# Fitting a minibinder to a DUF3489 helix and loop

The site on this DUF3489 domain-containing protein from Alphaproteobacteria poses a mixed chemical problem. A loop bearing tryptophan and leucine leads into a helical stretch where histidine, arginine and lysine stand among glycines and alanines. A binder has to accommodate greasy side chains, charges and exposed backbone within a small area.

Target sequence: MKATKPATPAAAQPEPATSRPPREGTKAAQVVEMLGKTEGVTVSQISEATGWLPHSVRGFLAGALKKTHGMAAVSEAAEGGRVYRLAAGGSQ

Starting binder, 94 residues: SRERAILREFAAVAGPGDDDPAFYIANLYIGFYDPKTGTLDERGIARQVEELREEPREAEAIERALERFIRRHPGAAPAFHRLLREELRRLRAR

Modelled complex:
Amino acid sequence: MKATKPATPAAAQPEPATSRPPREGTKAAQVVEMLGKTEGVTVSQISEATGWLPHSVRGFLAGALKKTHGMAAVSEAAEGGRVYRLAAGGSQ
Amino acid sequence: SRERAILREFAAVAGPGDDDPAFYIANLYIGFYDPKTGTLDERGIARQVEELREEPREAEAIERALERFIRRHPGAAPAFHRLLREELRRLRAR
């Protein structure tokens, strides 16, 4: 069949103990809190809650979340838009 | 190193809550550029730029900010700047 595309994110497998949460009271902290929700959040939901433009949200999720704060997000395409949440440390 | 100095100059232009397009550019670079191997995740960048189709005015603002960054740092991350410029132009052409 045609499902031969390897969806292998070349994410190195760093240890998750190196998280650096954003400072309290910042919009970055608000985003991390929202990503902690079990059902996850979309870019639109984050944008509405923080006042950030959608591309700023996308930038934060793609860059600073990982490189500045040491956190990982996973995402899944859905009909309402891509849904993001914090990675829970693998198989659990 | 030089990549960190470049990223610091990108970040000095904008903070995360200022709606400055430079914030998007800087985060796209740090998220998809691997300084250890010197490689770019071209598919990741293209995917992110495609999402800007829903925000065409913001895509235009990002394009202007990119041109300012290129003028300020013409030798920094040339593959990234060319790729991002090409993706933004492709987005506008549709």
């Amino acid at each position: 069949m045609k499902a031969t595309k390897p969806a292998t994110p070349a994410a190195a497998q760093p240890e998750p103990a190196t998280s650096r949460p954003p400072r309290e009271g910042t919009k970055a902290a608000q985003v991390v809190e929202m990503l902690g929700k079990t059902e996850g959040v979309t870019v639109s939901q984050i944008s509405e809650a923080t006042g950030w433009l959608p591309h700023s949200v996308r930038g934060f999720l793609a860059g600073a979340l990982k490189k500045t704060h040491g956190m990982a997000a996973v995402s899944e395409a859905a009909e309402g838009g891509r849904v993001y949440r914090l990675a829970a440390g693998g198989s659990q | 190193s030089r990549e960190r100095a470049i990223l610091r100059e990108f970040a000095a232009v904008a903070g995360p809550g200022d709606d400055d397009p430079a914030f998007y550019i800087a985060n796209l670079y740090i998220g998809f550029y691997d300084p250890k191997t010197g490689t770019l995740d071209e598919r990741g960048i293209a995917r992110q730029v495609e999402e800007l189709r829903e925000e065409p005015r913001e895509a235009e603002a990002i394009e202007r900010a990119l041109e300012r960054f290129i003028r300020r740092h013409p030798g920094a991350a040339p593959a990234f700047h060319r790729l991002l410029r090409e993706e933004l132009r492709r987005l506008r052409a549709r």

All structures and outcomes here come from computation, and no affinity has been measured. Mutations are always in the binder, and each design is compared with the template, the best design up to that point.

## Around target H55

F23H+Y24T changes two aromatic residues in binder helix 2, where F23 rests on target S56 and Y24 on target H55. The predicted verdict is reduced binding. No reliable pose emerges, perhaps because the smaller, more polar pair covers the target helix less well.

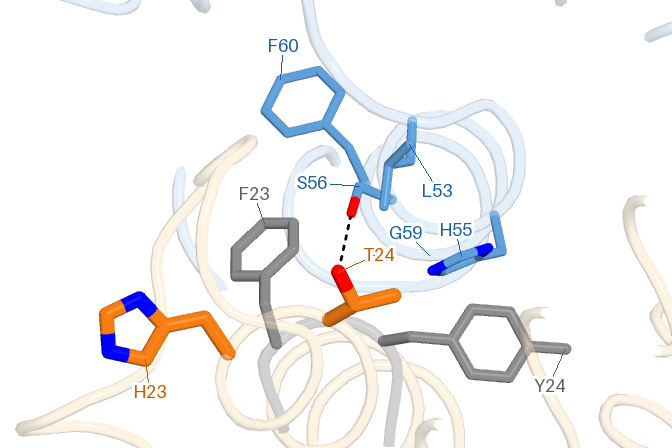
F23H+Y24T near target H55, S56 and F60, with old side chains gray, new ones orange and target residues blue. These views use one predicted model apiece and draw its polar contacts as dashes; the description keeps to bonds found in a majority of the models.

E55R+E58D alters binder E55, which touches target P54, and binder E58, which hydrogen-bonds to target H55. Once these mutations are made, the modelled interaction is undermined, and the binder's placement becomes uncertain. Arginine may be repelled by target R58, and aspartate may fall short of the histidine.

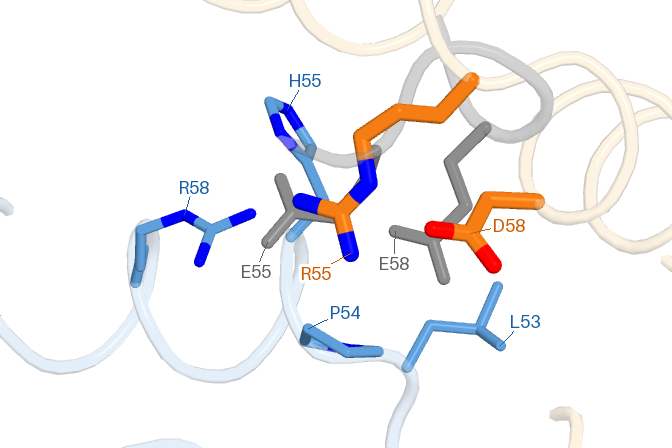
E55R+E58D beside target P54, H55 and R58.

## The W52 loop and adjoining helix

D19N+Y24F removes the charge from a loop residue lying against target L53 and the hydroxyl from the ring on target H55. The computed call on binding is favorable, and this becomes the template. N19 hydrogen-bonds to the backbone of target G51 and L53, contacts W52, and also bonds to H55 and S56. F24 stays on target H55, while binder D18 takes over from P16 against target W52. Unlike aspartate, asparagine can donate side-chain hydrogen bonds to backbone carbonyls, which plausibly helps, although F24 may contribute too.

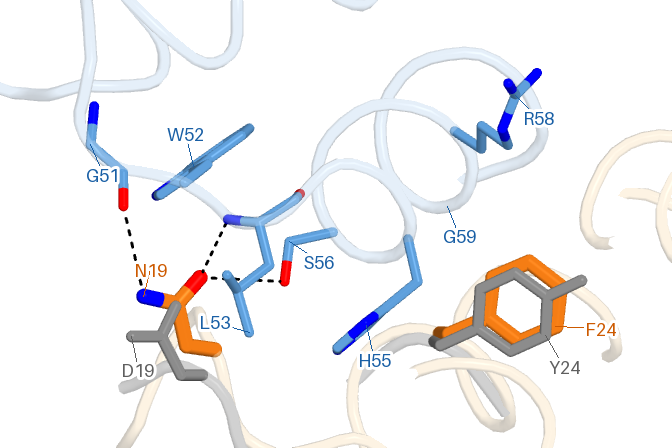
D19N+Y24F with target G51, W52, L53 and H55.

D18E+A46R lengthens D18, which touches and hydrogen-bonds to target W52, and replaces A46, which has no lasting target contact. The verdict is improved predicted binding, so both are carried forward. E18 loses the hydrogen bond to W52 but still lies against it and keeps a backbone bond to target S56. R46 stays off the interface, and binder F23 now reaches target F60. That added nonpolar contact may help, but neither mutation can be credited alone.

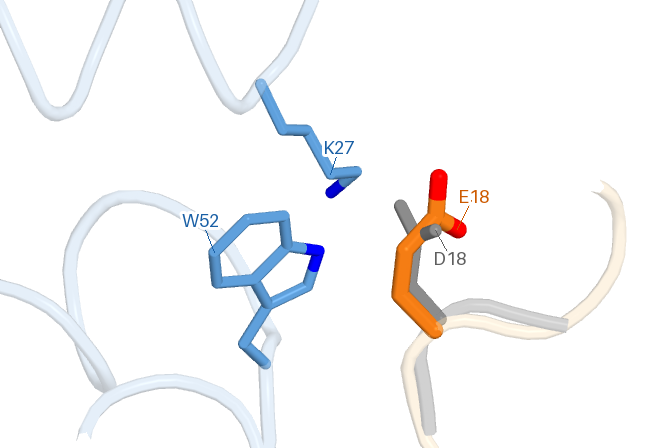
D18E beside target K27 and W52.

F23Y+I62G changes the ring nestled against target W52, S56 and F60, and the isoleucine on target H55. With these in place, the predicted interaction is severely undermined. No dependable pose remains. The hydroxyl may suit that largely nonpolar spot poorly, while glycine removes a contact and may loosen binder helix 4.

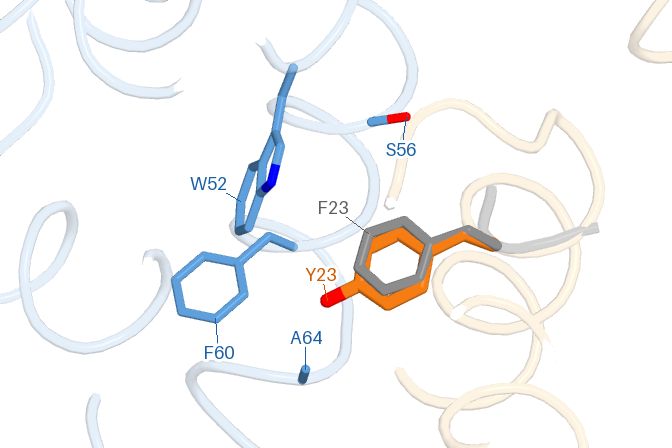
F23Y among target W52, S56, F60 and A64.

N19E+I30L replaces the asparagine bonded to the target loop and the isoleucine lying across target G63, A64 and K67. The computed effect on binding is strongly unfavorable, with no settled pose. Glutamate cannot act as the same hydrogen-bond donor, and leucine's different branching may fit the helix less well.

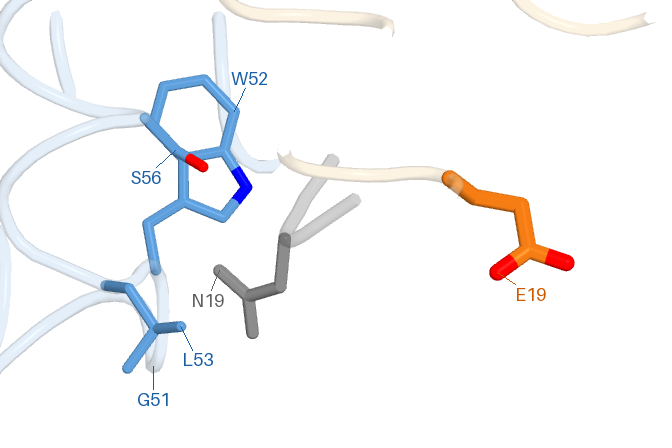
N19E, laid onto the template's pose, beside target G51, W52, L53 and S56.

## Target R58 and the helix face

E51S+E55D shortens two binder glutamates that both form salt bridges with target R58. The predicted verdict is sharply reduced binding, and the complex is poorly defined. Serine gives up a charge and aspartate gives up reach, so both bridges could suffer.

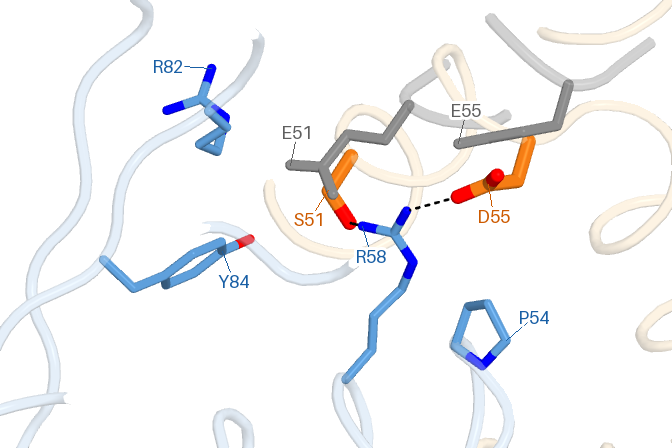
E51S+E55D near target P54, R58, R82 and Y84.

D20R+E58D changes D20, which only grazes target H55, and binder E58, which rests on target L53 and H55. Once the pair is introduced, the modelled interaction is badly weakened and no clear pose appears. E58D has now featured in two losses, suggesting that length matters there, though the added positive charge could also be responsible.

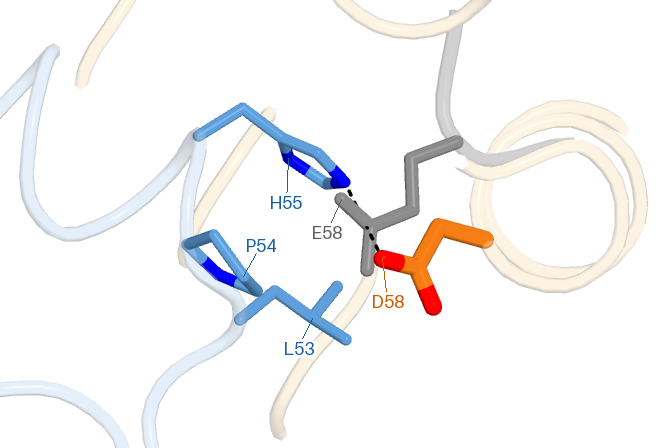
E58D beside target L53, P54 and H55.

N27I+Q48W replaces N27, which sits over target G59 and G63 and hydrogen-bonds to the A64 backbone, and Q48, which touches target A62. The call on predicted binding is strongly unfavorable, without a trustworthy pose. Isoleucine cannot supply that hydrogen bond, and tryptophan may crowd the interface.

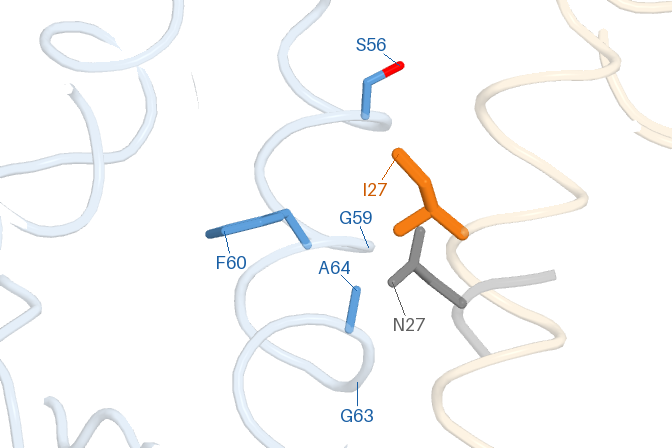
N27I facing target G59, F60, G63 and A64.

## The backbone from target G51 to L53

E18D+N19E changes the neighboring binder residues that lie on target W52, the second also bonding to the G51 and L53 backbone. The verdict is a steep drop in predicted binding, with no credible pose. D18 worked alongside N19 in an earlier template, so E19 is the likelier cause.

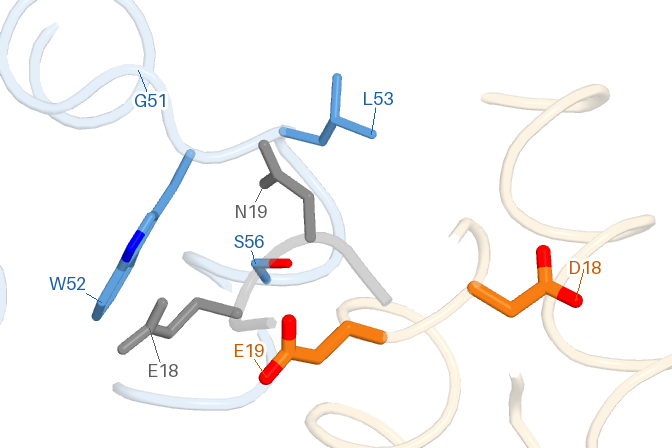
E18D+N19E, laid onto the template's pose, near target G51, W52, L53 and S56.

N19Q+I30V lengthens the amide at the target loop and trims the side chain on target G63, A64 and K67. With both made, the computed interaction is greatly undermined and the placement is unresolved. Glutamine can still donate hydrogen bonds, so its extra length may be the problem, or valine may leave a gap.

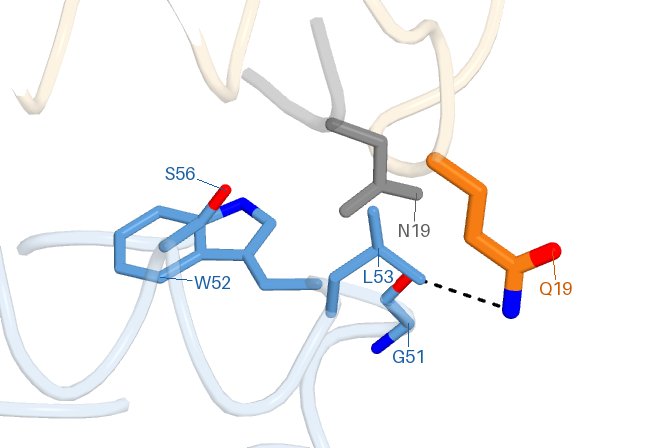
N19Q beside target G51, W52, L53 and S56.

N19D+H81Y restores the original aspartate in place of the loop-bonding asparagine and changes H81, which has no persistent target contact. The predicted effect on binding is strongly unfavorable, and no pose is convincing. Aspartate is nearly the same size as asparagine, which points to the amide's chemistry, although Y81 could affect the binder's fold.

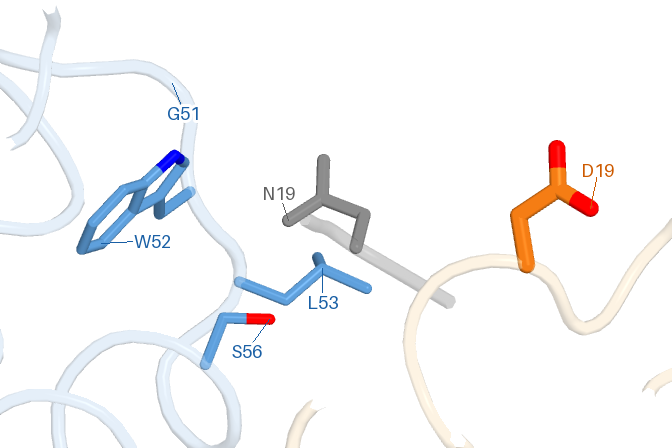
N19D, laid onto the template's pose, with target G51, W52, L53 and S56.

## Target A62 and the surrounding contacts

F32L+K36E shrinks F32, which touches target A62, and reverses the charge of K36, which makes no regular target contact. The verdict is greatly improved predicted binding, making this the new template. Neither new residue holds a steady contact with the target. Binder Q48 moves from target A62 to R58 and hydrogen-bonds to its backbone, binder E55 gains a bond to the target H55 backbone, and binder E51 loses its salt bridge. Removing the ring may let the binder settle differently, or the added negative charge may suit a basic site. The contacts alone do not explain so large a gain.

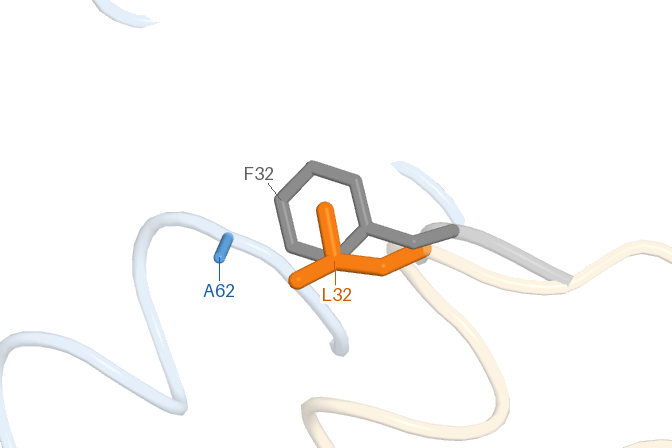
F32L beside target A62.

N27W+I62F puts large rings in place of N27, over target G59 and G63, and binder I62, on target H55. Once they are added, the predicted interaction is severely undermined, leaving no reliable pose. Like isoleucine, tryptophan probably cannot reproduce N27's close fit and bond to target A64. Phenylalanine may also crowd the histidine.

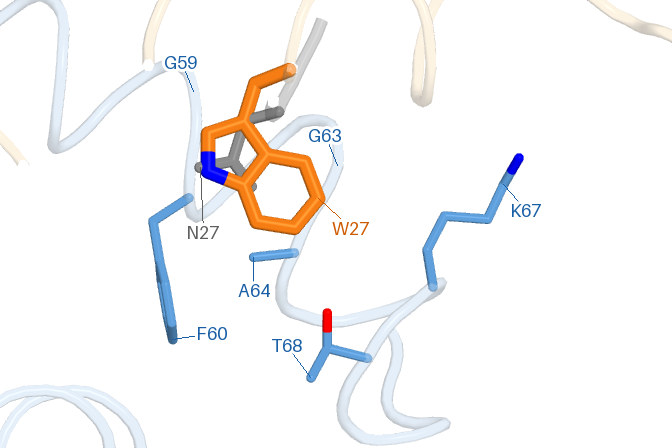
N27W against target G59, G63, A64 and K67.

N19R+E55R replaces the asparagine on the target loop and the glutamate that bonds to target H55 and R58. The computed call on binding is strongly unfavorable, and the pose is uncertain. Arginine can donate hydrogen bonds but is probably too long at position 19, and at position 55 it would confront target R58 with a like charge.

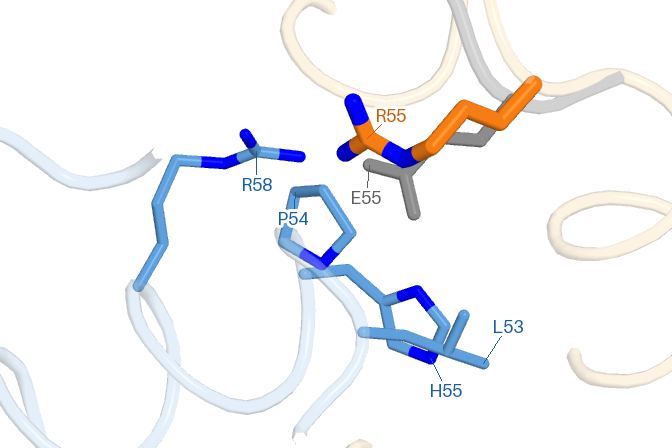
E55R, laid onto the template's pose, near target P54, H55 and R58.

E18M+E58Y exchanges the binder glutamates resting on target W52 and H55 for uncharged residues. The verdict is much weaker predicted binding, with no well-defined complex. Losing two negative charges may matter, as may tyrosine's bulk, but the effects cannot be separated.

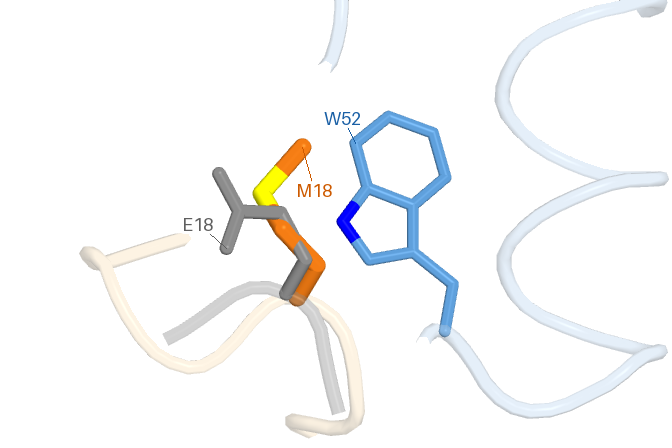
E18M beside target W52.

## What this site asks of a binder

The best design carries D18E+D19N+Y24F+F32L+K36E+A46R. It is predicted to bind far better than the start, with a confidently modelled interface.

Final sequence: SRERAILREFAAVAGPGENDPAFFIANLYIGLYDPETGTLDERGIRRQVEELREEPREAEAIERALERFIRRHPGAAPAFHRLLREELRRLRAR

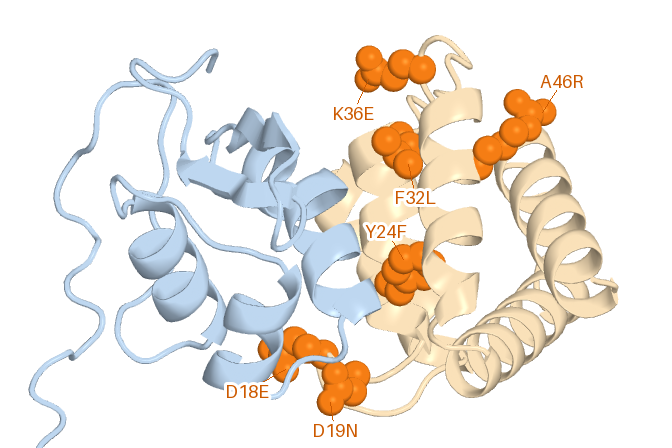
The final complex, with the target pale blue, the binder pale orange and side chains that differ from the start as orange spheres.

Every design changes two residues at once, so single-position preferences remain inferences. The predictions favor short amides facing exposed target backbone: binder N19 at G51 and L53, and binder N27 at A64. They favor nonpolar cover from binder F23 on target W52 and F60, from binder F24, L52 and I62 around target H55, and from binder I30 across target G63, A64 and K67.

Full-length glutamates are preferred at binder positions 18, 51, 55 and 58, with E55 linking target H55 and R58, and binder Q48 adding a bond to the R58 backbone. Leucine at binder position 32, together with glutamate at 36, is favored without steady direct contact. The predictions argue against charged or longer residues at binder position 19, bulky hydrophobic residues at 27, arginine at 55, and shortening the acids that face target H55 and R58.